# Side-chain variants of a minibinder against a DUF2769 domain-containing protein

The binder covered a surface of the target formed mostly by loops rich in proline and cysteine, together with a few helical residues. The target was a DUF2769 domain-containing protein from Methanobacteriales, and the 63-residue minibinder met it with two helices. All structures and binding outcomes described here were computed, and none was measured.

Target sequence: MDRFQEEYTRIMAMDKIEMQEEVKRLSEDCACPSCPSYKECDEKLFCILGESKCIKDEKGCLCPTCLVASTLGIGISRNFYCTRGSEMDQRTKP

Starting binder sequence: QSERERRLRDLRTFRESFKLHASFQRERIRKAGSSSARRKHIRLLRRARRIFEMRKADIEAQL

Predicted complex (target, then binder):
């Protein structure tokens, strides 16, 4: 398993309260609120949590220089998680 | 396509994304309405640059 798969598995194994705290922690470092594509719908961390309910237009992607994506080793070959789905979603699509 | 060609494409995508990130933060610095907001965006720009340099070096080492 690569770095992303290890962290994703760890997060998904957490109980609901633990996961909420981990998502809150990771969201503090998420670059999405600074992104030109971002719309304020109380959403972040699309790379893990999946496609946005609000964002429909790809106006640029900051994942390559996002601390979260960087730490997980993602955000370069796959991107625009807000409109295309999470890293896991994109890995499973043909 | 060779692994080298893929890494070169990743570098181009990466540079373009950083230019966009830096441009966004510089605009926020320019338009900051408080000292606190200005310092926040300077900090975010510096972090983005640090991440850019680190990841760029990682990709280049594999060429």

Each design carried one mutation in the binder and was compared with the parent sequence, meaning the best design up to that point. Only mutations that improved on the parent were carried forward.

1. F52Y added a hydroxyl to a helix 2 phenylalanine that rested against target Thr65. The mutation was predicted to have essentially no effect on binding. Tyrosine only grazed Thr65, which suggested that close packing from this position mattered little.

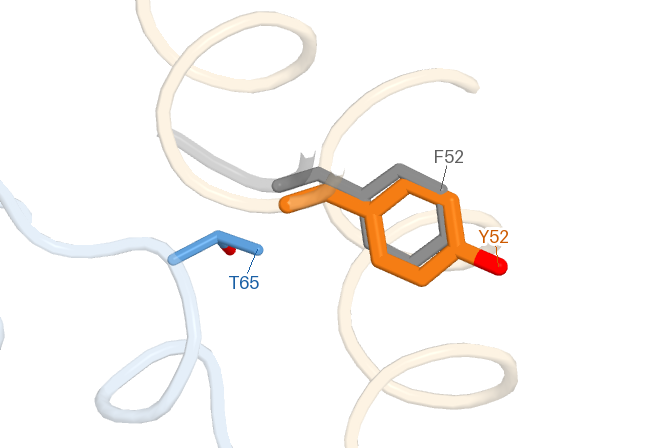
F52Y beside target Thr65, with the old side chain in gray, the new one in orange and target residues in blue. Here and below, any dashes link polar atoms that lie close in one sampled model; the description keeps to bonds found in a majority of the models.

2. H21L replaced a helix 1 histidine that lay against target Leu62 and Thr65 and hydrogen-bonded to the latter. In the model, the binder held the target about as firmly. The pose shifted, and leucine met target Pro36, Cys61 and Leu62. New nonpolar packing may have offset the hydrogen bonds lost here and at binder Ser17.

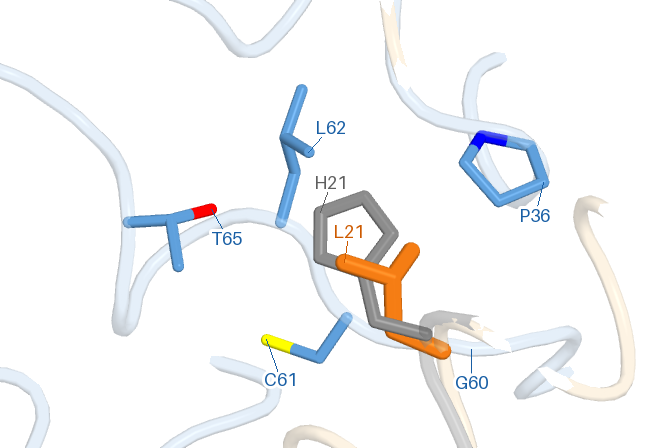
H21L near target Pro36, Cys61, Leu62 and Thr65, with the old binder laid onto the new pose.

3. R55V removed a helix 2 arginine that hydrogen-bonded to the target backbone at Pro64 and Ile74 and touched Ser70 and Ile76. Taken on its own, it appeared to disfavor binding in the prediction. The binder could not be placed reliably, plausibly because valine has neither the reach nor the donors for those bonds.

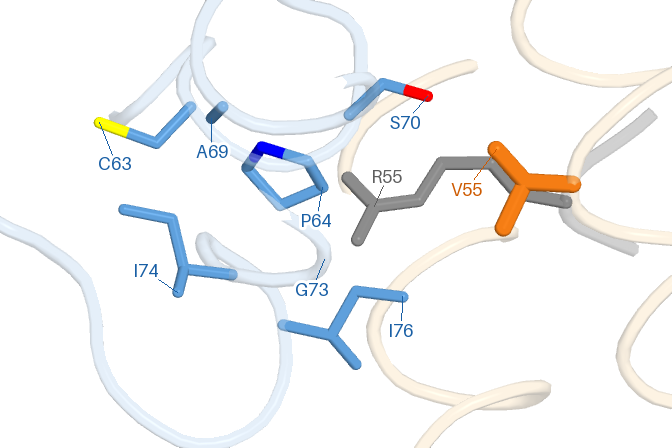
R55V with target Pro64, Ser70, Ile74 and Ile76.

4. I51H exchanged a helix 2 isoleucine seated on target Thr65 and Leu67 for histidine. With it applied, predicted binding was reduced. No dependable pose emerged, and a polar ring probably fitted poorly where an aliphatic group had been.

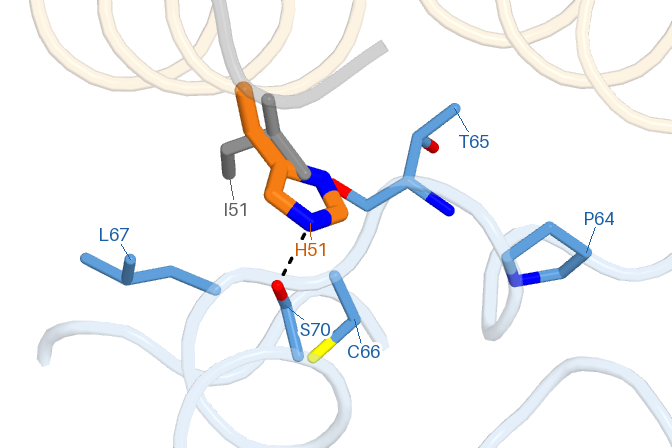
I51H with target Thr65, Cys66 and Leu67.

5. F24I replaced a helix 1 phenylalanine that leaned on target Ser34. It left the design a stronger predicted binder and entered the parent sequence. Isoleucine engaged target Pro36 and Leu62, likely better partners for a hydrophobic side chain than serine. Binder Arg28 and Asp10 also gained hydrogen bonds to target Ser34 and Ser77, respectively.

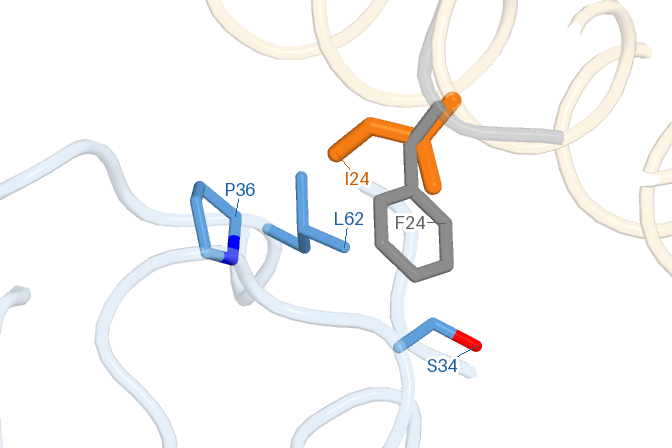
F24I among target Ser34, Pro36 and Leu62.

6. H21E put an acid in place of the histidine contacting target Leu62 and Thr65. When introduced, it severely impaired modelled binding. Glutamate still touched Leu62 and hydrogen-bonded to Thr65, but binder Leu20 lost target Pro36 and binder Ile24 lost Leu62. Since leucine had been tolerated here, the likely cost was a negative charge beside nonpolar surface.

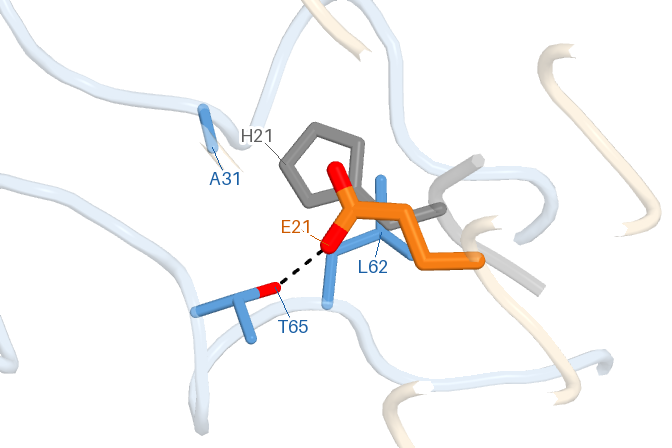
H21E with target Ala31, Leu62 and Thr65.

7. I51F substituted an aromatic ring for the isoleucine on target Thr65 and Leu67. The binder was predicted to hold the target far less firmly, and its placement was uncertain. Together with the histidine result, this suggested that the site had too little room for a ring, whatever its polarity.

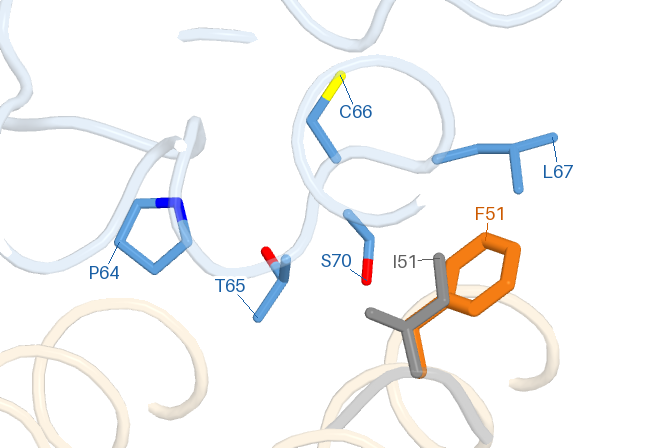
I51F with target Thr65, Cys66 and Leu67.

8. I51V shortened the same isoleucine, on target Thr65 and Leu67, by one carbon. The computation indicated that this favored binding, and it joined F24I in the parent sequence. Valine kept both contacts and added target Cys66, while binder Ser17 moved its hydrogen bonding from target Cys61 to Thr65. The smaller side chain may have let the helices settle more snugly on the loop.

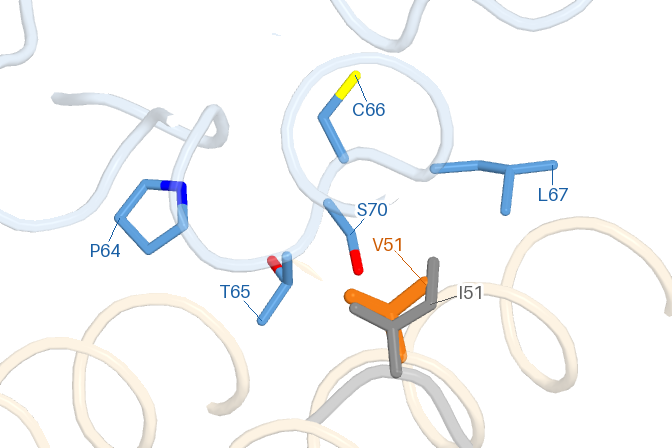
I51V with target Thr65, Cys66 and Leu67.

9. F14L changed a helix 1 phenylalanine that now lay on target Pro64 and Ile76. With it applied, modelled binding was enhanced, and the mutation was retained. Leucine kept both partners, and binder Ser17 and Phe18 regained their contacts with the target's Cys61 backbone and Thr65, respectively. A more compact group presumably eased the fit of its neighbors.

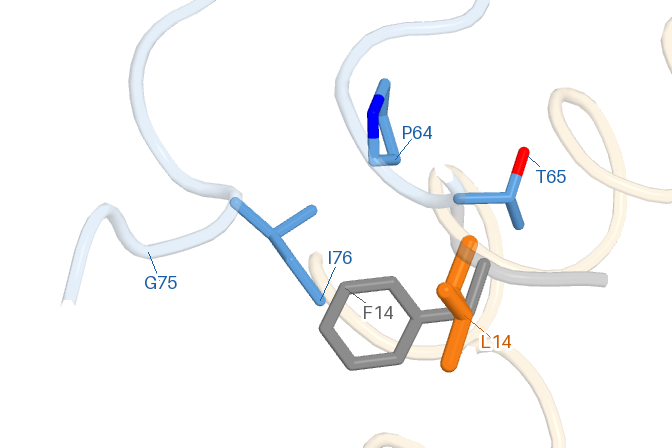
F14L near target Pro64, Thr65 and Ile76.

10. A48L enlarged a helix 2 alanine that only brushed target Thr65. The result was a weaker predicted binder. Leucine made marginal contact with target Thr65 and Leu67, while binder Ile24 lost target Pro36 and binder Gln25 lost a hydrogen bond to target Ser34. The added bulk may have displaced helix 1.

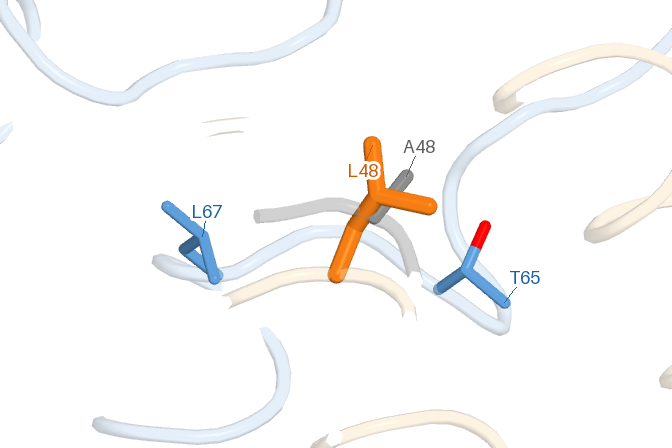
A48L beside target Thr65 and Leu67.

11. I59N placed an amide near the end of helix 2, where isoleucine scarcely reached target Ile76. It had no appreciable effect on computed binding. Asparagine made equally faint contact, as would be expected of a peripheral position.

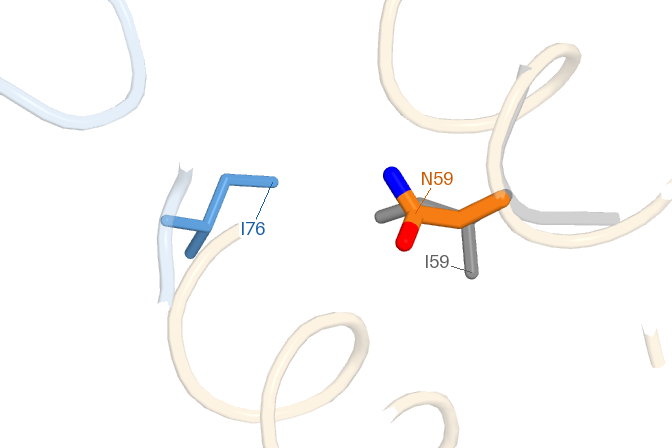
I59N beside target Ile76.

12. R47Q neutralized a helix 2 arginine that formed a salt bridge with target Asp29 and lay against Leu67. The modelled binder held the target about as firmly. Glutamine hydrogen-bonded to Asp29 and kept the packing, and binder Arg43 took over the salt bridge, which probably compensated.

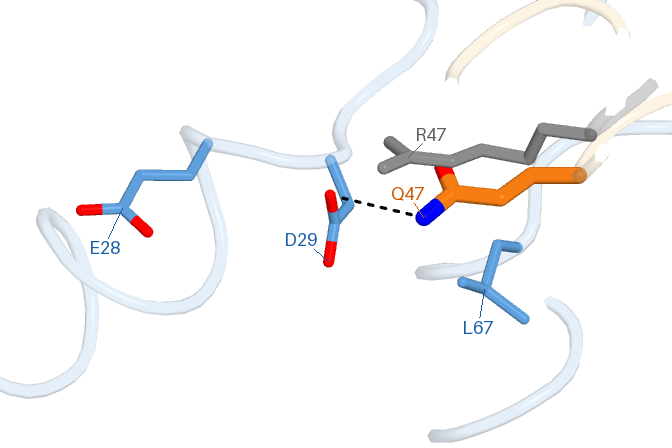
R47Q with target Glu28, Asp29 and Leu67.

13. R55K put lysine in place of the arginine that now bonded to the target backbone at Pro64, Ile74 and Gly75. On its own, it was predicted to disfavor binding. Lysine kept the Pro64 bond and the packing against target Ser70 and Ile76, but lost the other bonds. Positive charge apparently could not replace the spread of donors in a guanidinium group.

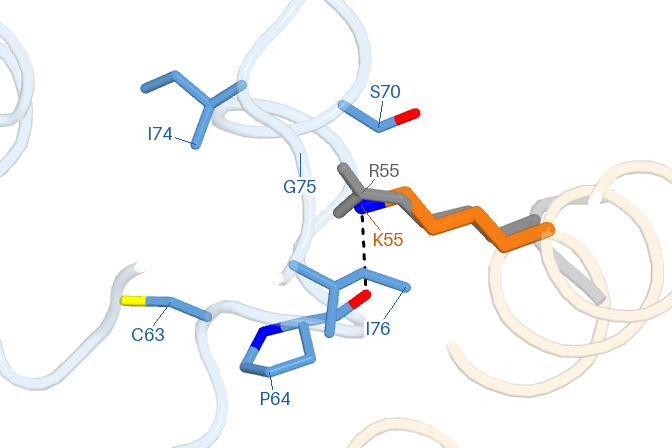
R55K with target Pro64, Ser70, Ile74, Gly75 and Ile76.

14. D10M replaced a helix 1 aspartate that touched target Ile76. With it applied, predicted binding was maintained. Methionine met the same residue, and the contacts did not explain why a more hydrophobic partner brought no gain.

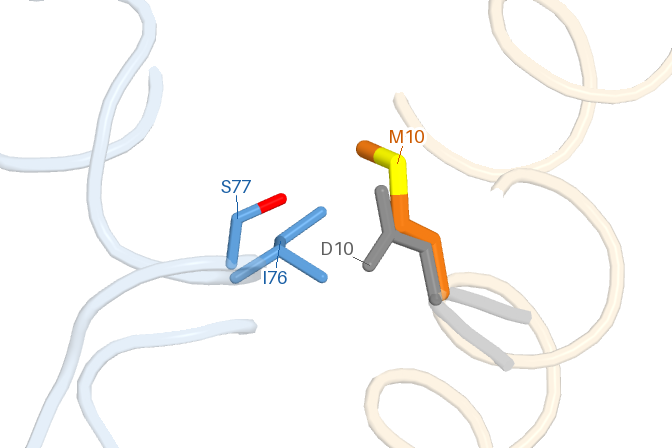
D10M near target Ile76 and Ser77.

15. R28G removed a helix 1 side chain that rested on target Ser34 and hydrogen-bonded to it. This left an about equally good binder in the prediction. Glycine made no consistent contact with the target, so the arginine's bond had probably contributed little.

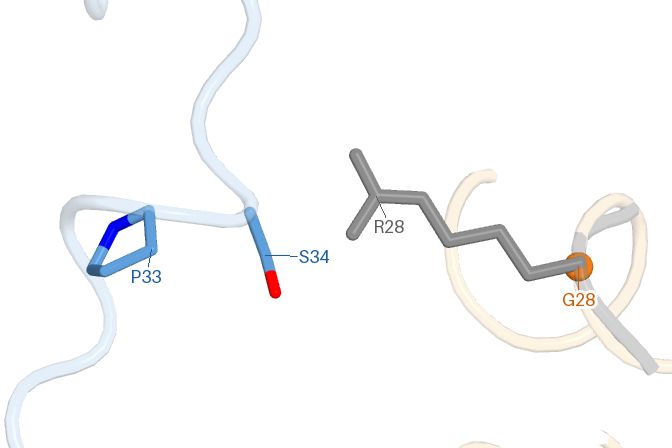
R28G near target Pro33 and Ser34.

16. A48Y placed tyrosine where alanine lightly touched target Thr65. It greatly impaired predicted binding. Tyrosine reached target Leu67, but binder Val51 lost that contact, and binder Gln25 and Arg28 lost interactions with target Ser34. As with leucine, crowding was the likely cause, and the larger residue cost more.

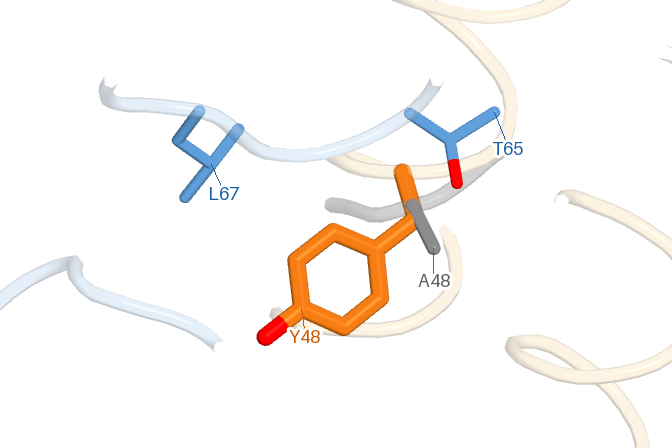
A48Y beside target Thr65 and Leu67.

17. S17W replaced a helix 1 serine that touched target Pro64 and hydrogen-bonded to Thr65 and the Cys61 backbone. The binder was computed to hold the target less firmly. Tryptophan lay on target Pro64 and Ile76 without those bonds, and binder Leu14 and Leu20 lost proline contacts. A small hydroxyl seemed better suited to this close approach to the loop.

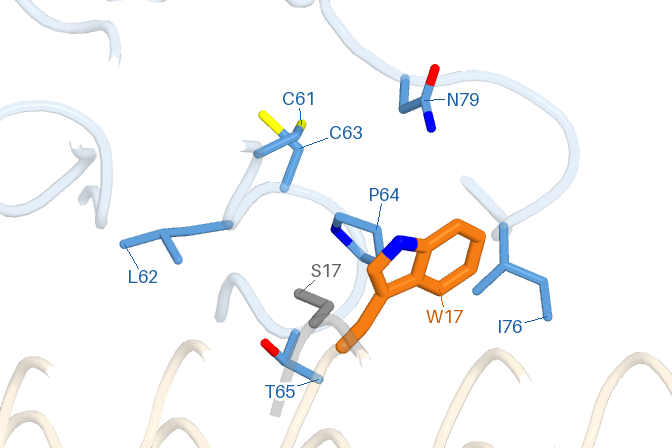
S17W with target Cys61, Pro64, Thr65 and Ile76.

18. L14Y exchanged the leucine on target Pro64 and Ile76 for tyrosine. Taken alone, it strongly disfavored binding in the model. Tyrosine kept both partners, but binder Thr13 and Arg55 lost Ile76, and binder Phe18 lost target Thr65. Like the original phenylalanine, the ring may have hindered neighboring contacts.

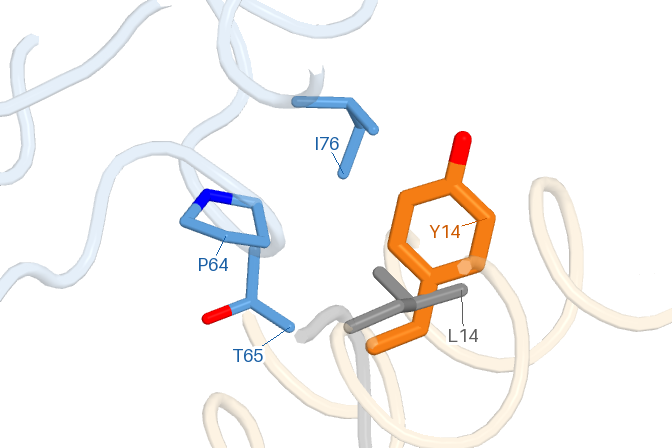
L14Y near target Pro64, Thr65 and Ile76.

The best sequence overall was design 9, F14L+F24I+I51V. It was predicted to bind far better than the starting sequence, and its interface was modelled with confidence.

Final binder sequence: QSERERRLRDLRTLRESFKLHASIQRERIRKAGSSSARRKHIRLLRRARRVFEMRKADIEAQL

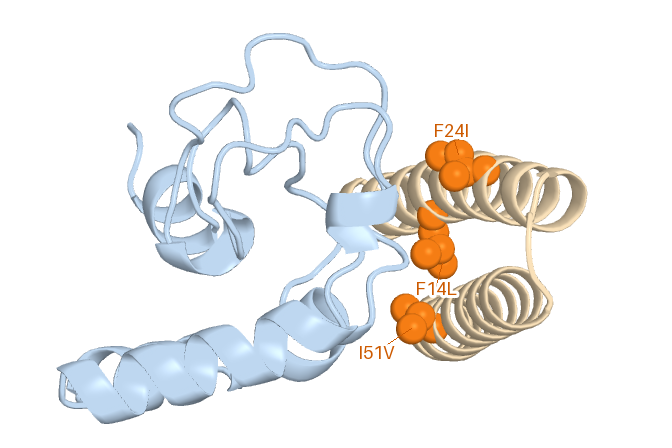
The final complex, with the target in pale blue, the binder in pale orange and the side chains of F14L+F24I+I51V as orange spheres.

Against this target, the predictions favored compact aliphatic side chains around the loop running from Gly60 to Cys66. Binder Leu14 covered target Pro64 and Ile76, binder Ile24 covered Pro36 and Leu62, and binder Val51 covered Thr65 through Leu67. They also favored hydrogen bonds to the target backbone, from a small serine at binder position 17 and a long arginine at 55. Binder position 48 did best with alanine, and 21 accepted histidine or leucine. Positions 10, 28, 47, 52 and 59 each tolerated the one substitution tried. The binder changes to avoid, by these predictions, were rings at 14, 24 and 51, bulk at 17 and 48, a negative charge at 21, and shorter replacements for Arg55.